User: The target is a plasmid stabilization system protein from Myxococcota.

Target sequence: MRLRFHPLARIEYVEAIVYLEQRREGYGERFEAEVDAVLDRARHFPRSGAQVPGFPSQVDVRAFPLRVFRYTLMVGFEGDSAVVYAVAHQQRRPSYWKDRA

Starting nanobody: EVQLVESGGGLVQPGGSLRLSCAASRFTFSDGFMYWVRQAPGKGLEWVSEIQDEDDEAKYPDSVKGRFTISRDNAKNTLYLQMNSLRPEDTAVYYCAALLRIRRRRRRRYWYYYRGQGTLVTVSS

Computed backbone of the complex, before any changes:
């Protein structure tokens, strides 16, 4: 299964890494490691994420919260492809990213 | 310290063209991405172009594909956005942004995020 980031999700991902590293040295690397682990799980077990409603039947959008950091990865699955649509801090307005899918 | 400065914004009629520039200072490309993003009044951030530093592959959302072209002049350390067939809905503040992975220690590379102050584009009769 091929996984890629939406351009705005990539910006959010890097923003989070920079922010967390400024909070404490090493937090950026820990965030990267947790994101990698969550995305690996999402690729192997797409249905383990909570389903996000409001998308066409061809696209299955799931939420994958991080355990350590207060972020949720929004991932859409279509055929043999996956797209990370958001790296969302949990304080952000819900559904702000939905027009990306 | 990296700085990104946008220019070239202004007022243009529907159907017109405009070229935006983004001058980068003290910029060293490494495994990274350059962007044009925009924000219309009262709206969220929207990407309009992405170019990856190492392979020059440009990407666009459907809303601007075929009308906008991102390009880079490495000699001038400048990123451009050529905007053709402009529409009123293209009215926004346009920002240049960079996501860079730069080596700070022998074995570690760090991510950096830079964004300019923006340049206003108004498309109106």
């Amino acid at each position: 299964m091929r996984l890629r980031f939406h351009p705005l999700a990539r910006i959010e991902y890097v923003e989070a890494i920079v922010y967390l590293e400024q909070r404490r040295e090493g937090y950026g690397e820990r965030f990267e490691a947790e994101v990698d682990a969550v995305l690996d799980r999402a690729r192997h077990f797409p249905r383990s994420g909570a389903q996000v409603p409001g998308f066409p039947s061809q696209v299955d959008v799931r939420a994958f919260p991080l355990r350590v950091f207060r972020y949720t990865l929004m991932v859409g699955f279509e055929g043999d492809s996956a797209v990370v649509y958001a790296v969302a801090h949990q304080q952000r307005r819900p559904s702000y990213w939905k027009d990306r899918a | 310290e990296v700085q990104l400065v946008e220019s070239g914004g202004g007022l243009v009629q529907p159907g017109g063209s405009l070229r935006l520039s983004c001058a980068a200072s003290r910029f060293t490309f490494s495994d990274g991405f350059m962007y044009w993003v925009r924000q219309a009044p009262g709206k969220g951030l929207e990407w309009v172009s992405e170019i990856q530093d190492e392979d020059d592959e440009a990407k666009y959302p459907d809303s601007v594909k075929g009308r906008f072209t991102i390009s880079r002049d490495n000699a001038k350390n400048t990123l451009y956005l050529q905007m053709n067939s402009l529409r009123p809905e293209d009215t926004a503040v346009y920002y240049c942004a960079a996501l860079l992975r730069i080596r700070r220690r022998r074995r570690r590379r760090y991510w950096y995020y830079y964004r300019g102050q923006g340049t206003l584009v108004t498309v109106s009769s």

Reply: All structures and outcomes here are computed predictions, untested by experiment.

User: Numbering each chain sequentially, what do F33W, A58E and R108S do to the nanobody?

Reply: Predicted binding is reduced, so the start remains the reference. W33 lies against target R10 as F33 did, and position 58 makes no steady contact. Serine loses R108's salt bridge to target E29, and binder W47 lets go of target H6. Either loss could contribute.

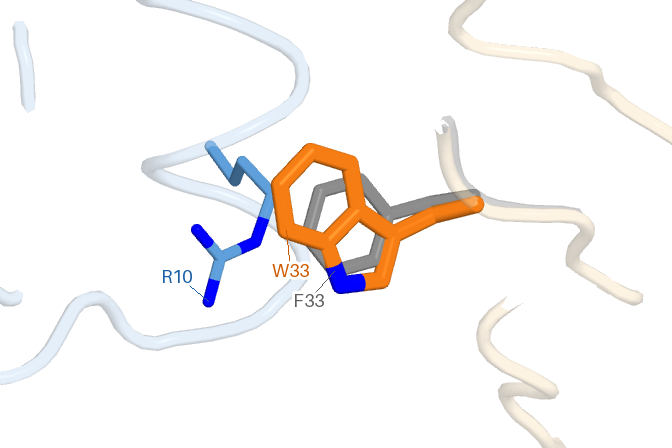
F33W beside target R10, with the old side chain gray, the new one orange and target residues blue. Throughout, dashed lines are the polar contacts of just the one model drawn; the text follows the consensus of the predictions, so the two can differ.

User: What about Y35S, R108K and W111F?

Reply: This candidate scores far below the reference and has no reliable placement. In the reference, Y35 covers target P7 and I11 and hydrogen-bonds to R10, while binder W111 covers target V14 and I17. Lysine keeps the charge at 108, so shrinking the aromatics seems the likelier cause.

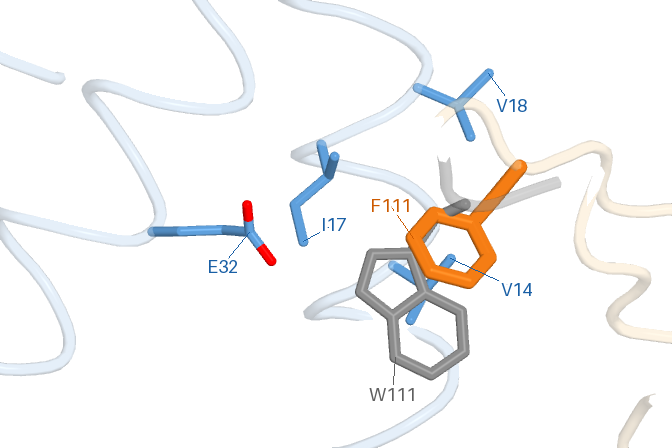
W111F near target V14, I17, V18 and E32.

User: And L99Y with W111V?

Reply: The pair is predicted to weaken binding greatly, leaving the pose uncertain. Both CDR3 residues normally meet the target helix, L99 at target R10, I11 and V14. Tyrosine may crowd that spot, while valine may cover too little of the nonpolar surface beside it.

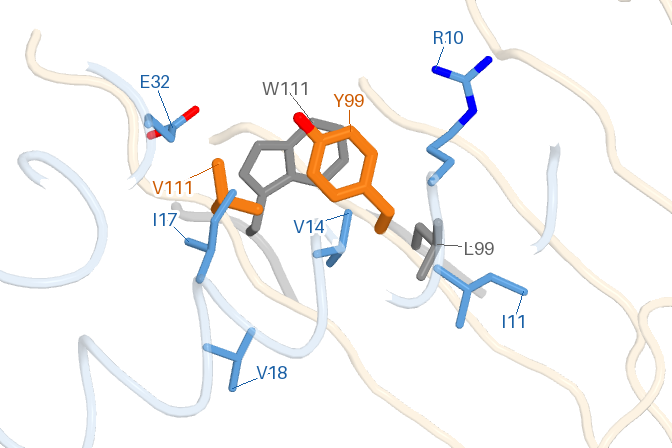
W111V and L99Y with target R10, I11, V14 and I17.

User: How do R101N, Y112W and Y113R fare?

Reply: They are far inferior by the score, with no dependable pose. Asparagine removes the charge that pairs R101 with target E32, and arginine replaces a ring resting on target I11 and E15. Binder Y112 only grazes the target, making its replacement a less obvious suspect.

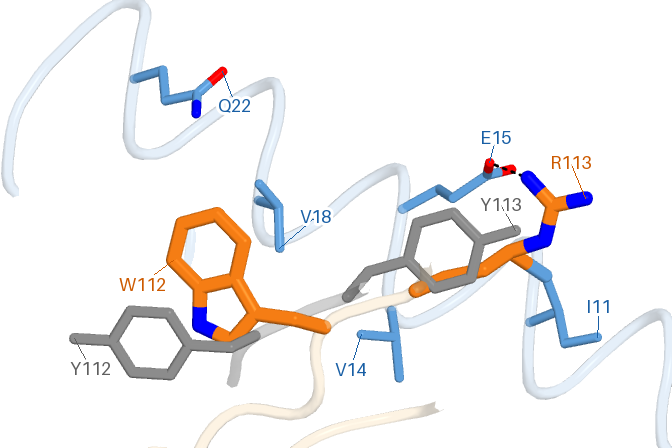
Y113R and Y112W near target I11, V14, E15 and V18.

User: What happens with F33Y, R108S and Y113F?

Reply: Predicted binding is sharply reduced. Y33 still meets target R10, and F113 still meets target I11 and E15. However, the pose shifts, the bridge to target E29 disappears, and binder W47 loses target H6. Conservative ring swaps evidently do not guarantee an intact interface.

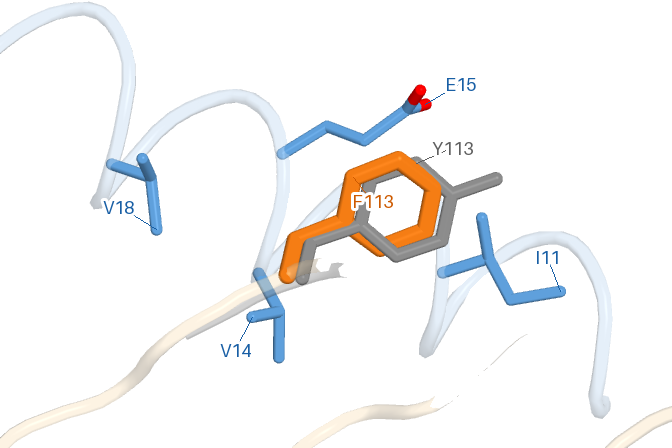
Y113F among target I11, V14, E15 and V18.

User: How does F33E with L99D compare?

Reply: It is predicted to diminish binding greatly, and no convincing placement emerges. In the reference, F33 rests against target R10, and L99 covers target R10, I11 and V14. Acidic side chains might seem natural partners for that arginine, but they remove nonpolar cover, and burying aspartate's charge against target I11 and V14 is probably costly.

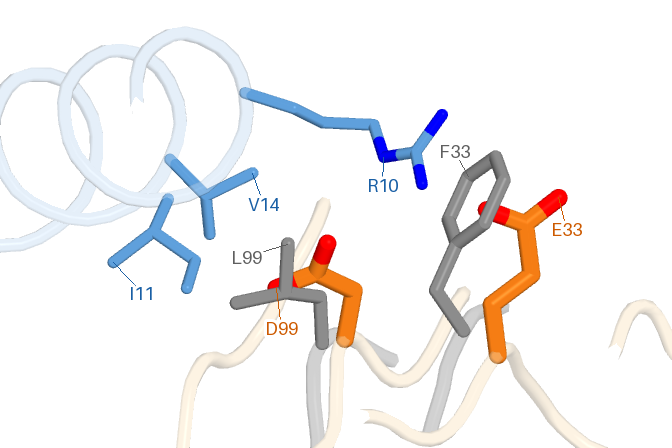
L99D and F33E near target R10, I11 and V14.

User: What about R108T, Y112V and Y113L?

Reply: The candidate scores below the reference. Position 112 stays marginal. L113 keeps target E15 but leaves I11, and binder R115 gains a salt bridge to E15. That gain may be outweighed by losing both the bridge to target E29 and binder Y35's hydrogen bond to target R10.

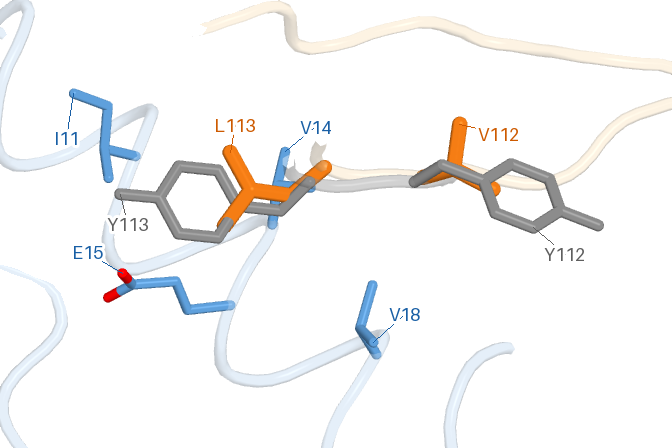
Y113L and Y112V beside target I11, V14, E15 and V18.

User: And D31I, L99I and R106D?

Reply: Predicted binding is improved, and this becomes the reference. I99 touches target R10, I11 and V14 just as leucine did, while binder W111 gains a hydrogen bond to target E32. Positions 31 and 106 have no lasting contact before or after. Isoleucine's different branching might settle CDR3, but no single replacement can be credited.

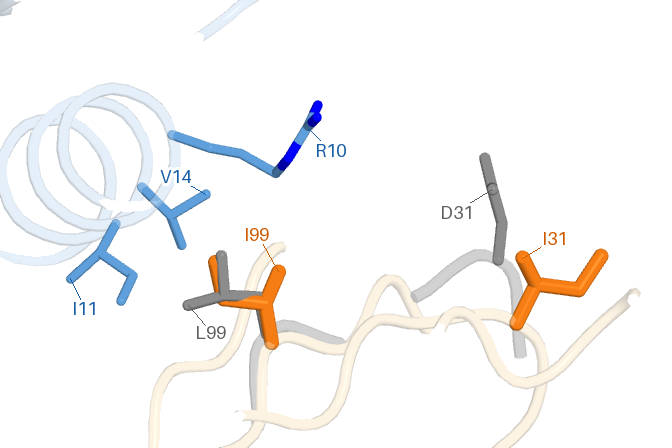
L99I and D31I with target R10, I11 and V14.

User: What do F33W and Y113L do on that background?

Reply: They are predicted to strengthen binding and are carried into the new reference. W33 lays a larger ring against target R10, a suitable partner for arginine's flat, charged end. L113 gives up target I11 but retains E15, and binder R115 again bridges to E15, perhaps because leucine leaves it room. Both replacements appear in earlier, inferior candidates that also lose R108, so their context seems to matter.

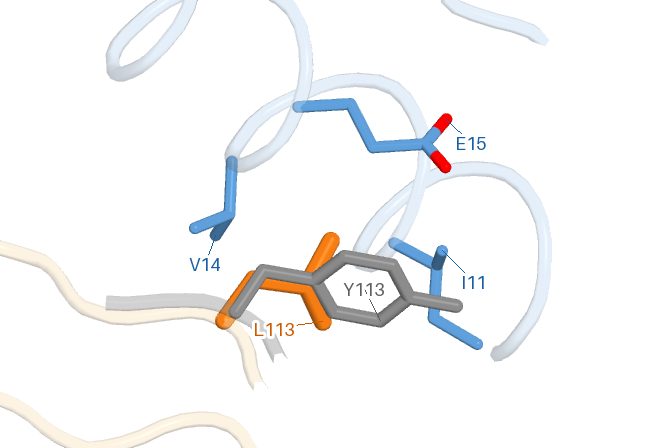
Y113L with target I11, V14 and E15.

User: How about W33Y, Y35F and Y112V?

Reply: This candidate scores far below the reference. Y33 stays against target R10, and position 112 still only brushes target V14. Without the hydroxyl, F35 loses the hydrogen bond to target R10, and it leaves I11 too, keeping only P7. Binder W111's bond to target E32 also goes. The contacts point toward Y35F without isolating it.

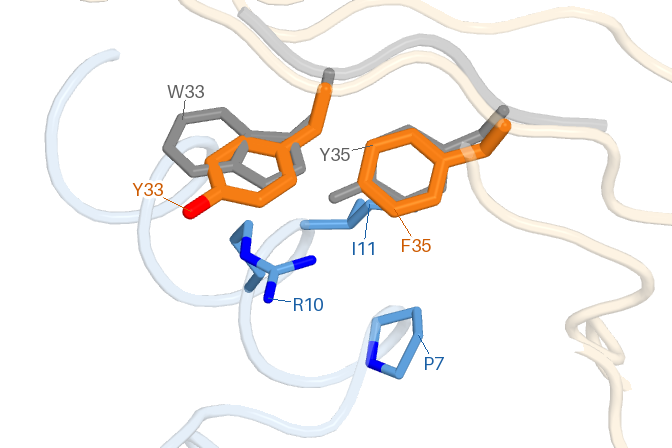
Y35F and W33Y near target P7, R10 and I11.

User: What about R107G and R108S?

Reply: They are predicted to diminish binding. Position 107 has no stable contact either way, whereas short, neutral serine cannot reproduce R108's salt bridge to target E29. With no other contact lost, this suggests that the charge pair matters.

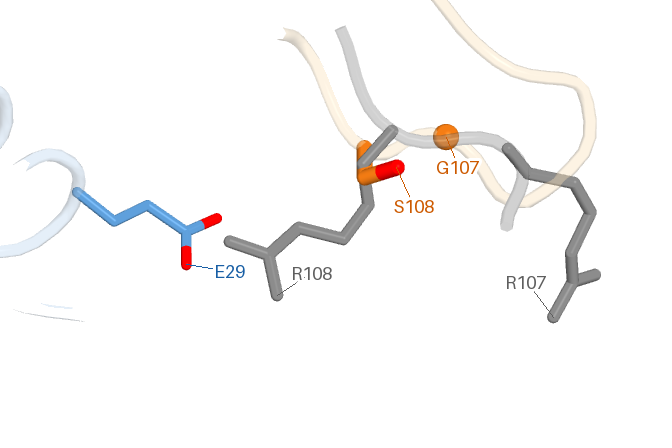
R108S and R107G with target E29.

User: And R108S with L113F?

Reply: The pair is inferior by the score. Phenylalanine regains target I11, but binder R115 loses its bridge to target E15, and the bridge to target E29 goes too. The added nonpolar contact apparently does not repay those losses.

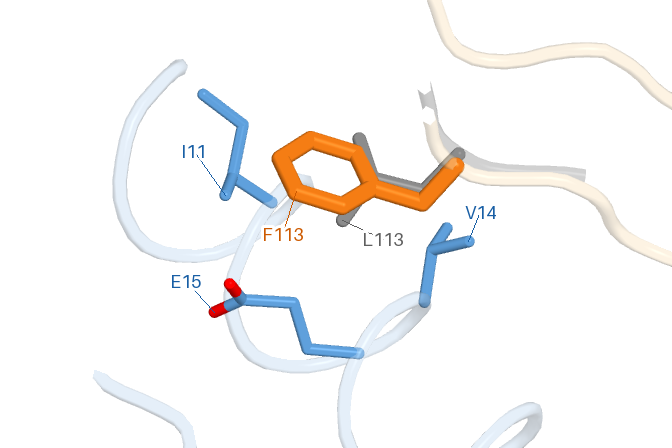
L113F beside target I11, V14 and E15.

User: What do Q52E and R108S give?

Reply: Predicted binding is reduced. Position 52, in CDR2, finds no steady partner as glutamine or glutamate. S108 merely skims target E29, so the missing salt bridge is again the plausible cost.

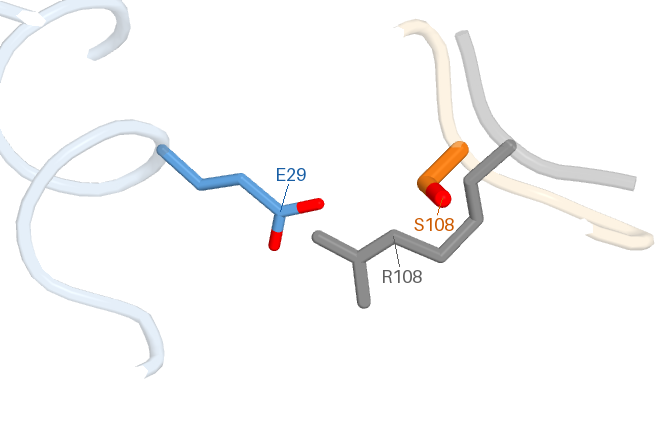
R108S near target E29.

User: How do R108S, Y110I and Y112V compare?

Reply: They score below the reference. Position 110 holds no regular contact, and 112 remains at the fringe of target V14. The bridge to target E29 is lost, as is framework L45's contact with target L8, though the local contacts do not explain the latter.

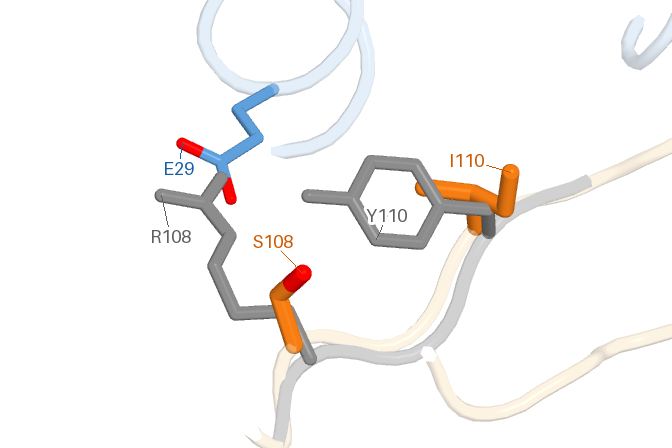
R108S and Y110I with target E29.

User: What about Y35I, R108Y and L113K?

Reply: These are predicted to weaken binding greatly. K113 reaches target I11 and forms a salt bridge with E15, but I35 loses target P7 and R10, and Y108 loses target E29. The pose shifts, binder R101 and W111 lose their bonds to target E32, and W111 leaves target I17. A new charge pair seems unable to offset such broad disruption.

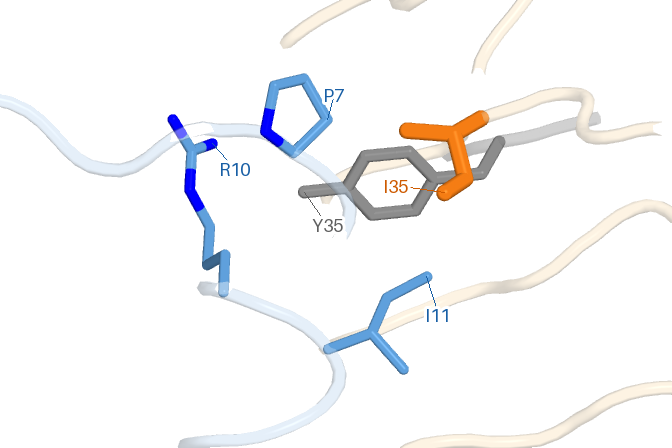
Y35I beside target P7, R10 and I11.

User: And Y35W with W111R?

Reply: The candidate is far inferior by the score and cannot be placed with confidence. Tryptophan at 35 adds bulk and lacks the hydroxyl, while arginine at 111 puts charge where a ring covered target V14 and I17. Either could be a poor match.

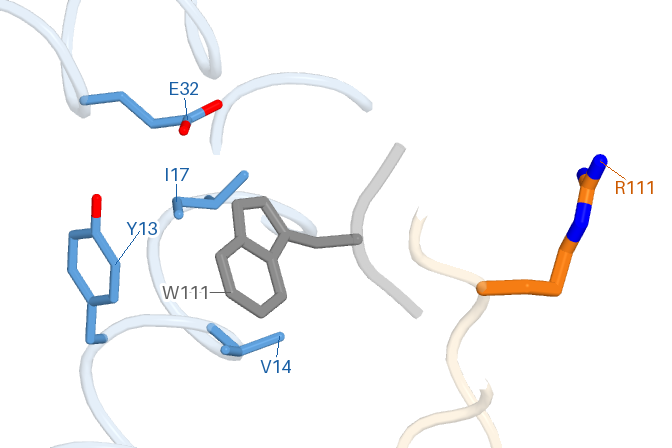
W111R, laid onto the reference's pose, with target Y13, V14, I17 and E32.

User: What happens with E50R, R108Y and L113F?

Reply: Predicted binding is greatly reduced, and no trustworthy pose emerges. In the reference, binder E50 forms a salt bridge with target R10, so arginine there probably turns attraction into repulsion. R108Y also removes the charge facing target E29.

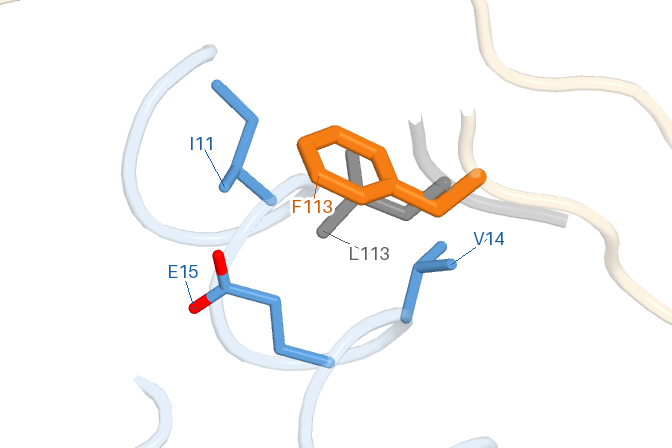
L113F near target I11, V14 and E15.

User: How about E50D, W111N and L113N?

Reply: This scores far below the reference. D50 keeps the charge but loses the bridge to target R10, suggesting that reach matters. N111 retains only target V14, and binder L45 and I99 lose target L8 and I11, respectively. N113 hydrogen-bonds to target E15 and binder Y110 meets target E21, apparently without compensating.

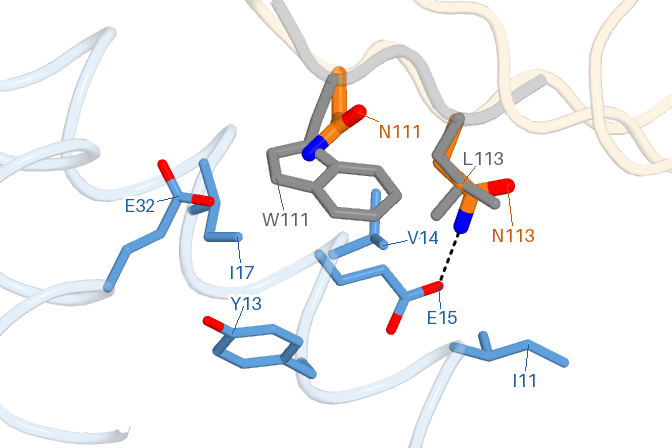
W111N and L113N among target I11, V14, E15, I17 and E32.

User: Which design is best overall?

Reply: The one carrying D31I, F33W, L99I, R106D and Y113L scores far above the start and has a confidently predicted interface.

Its sequence: EVQLVESGGGLVQPGGSLRLSCAASRFTFSIGWMYWVRQAPGKGLEWVSEIQDEDDEAKYPDSVKGRFTISRDNAKNTLYLQMNSLRPEDTAVYYCAAILRIRRRDRRRYWYLYRGQGTLVTVSS

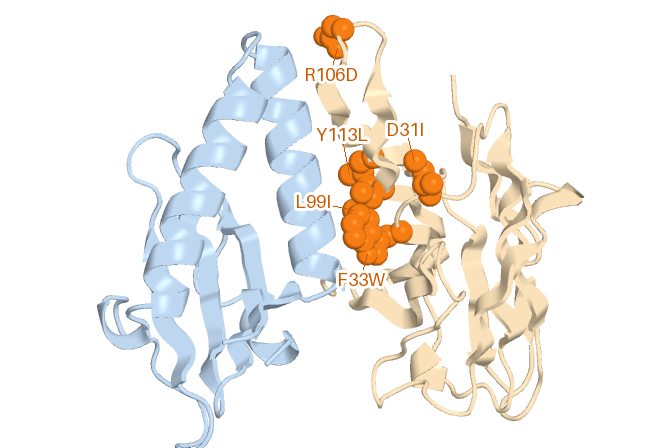
The whole final complex, with the target pale blue, the binder pale orange and side chains that differ from the start as orange spheres.

User: What does this target want from a binder?

Reply: The predictions favor nonpolar cover along the target helix, bordered by matched charges. Binder Y35, I99 and W111 cover target P7, I11, V14 and I17, while framework L45 and W47 meet target L8, with W47 also bonding to H6. Target R10 is best served by a ring at binder 33, tyrosine's hydroxyl at 35 and glutamate's length at 50. Binder arginines 101, 108 and 115 pair with target E32, E29 and E15, the last bridge accompanying leucine at 113.

Because the replacements come in groups, individual effects remain inferences. Still, the predictions favor keeping Y35, W111 and R108, and avoiding aromatic bulk or charge at 99, a shorter or positive side chain at 50, and new contacts gained at the expense of established salt bridges.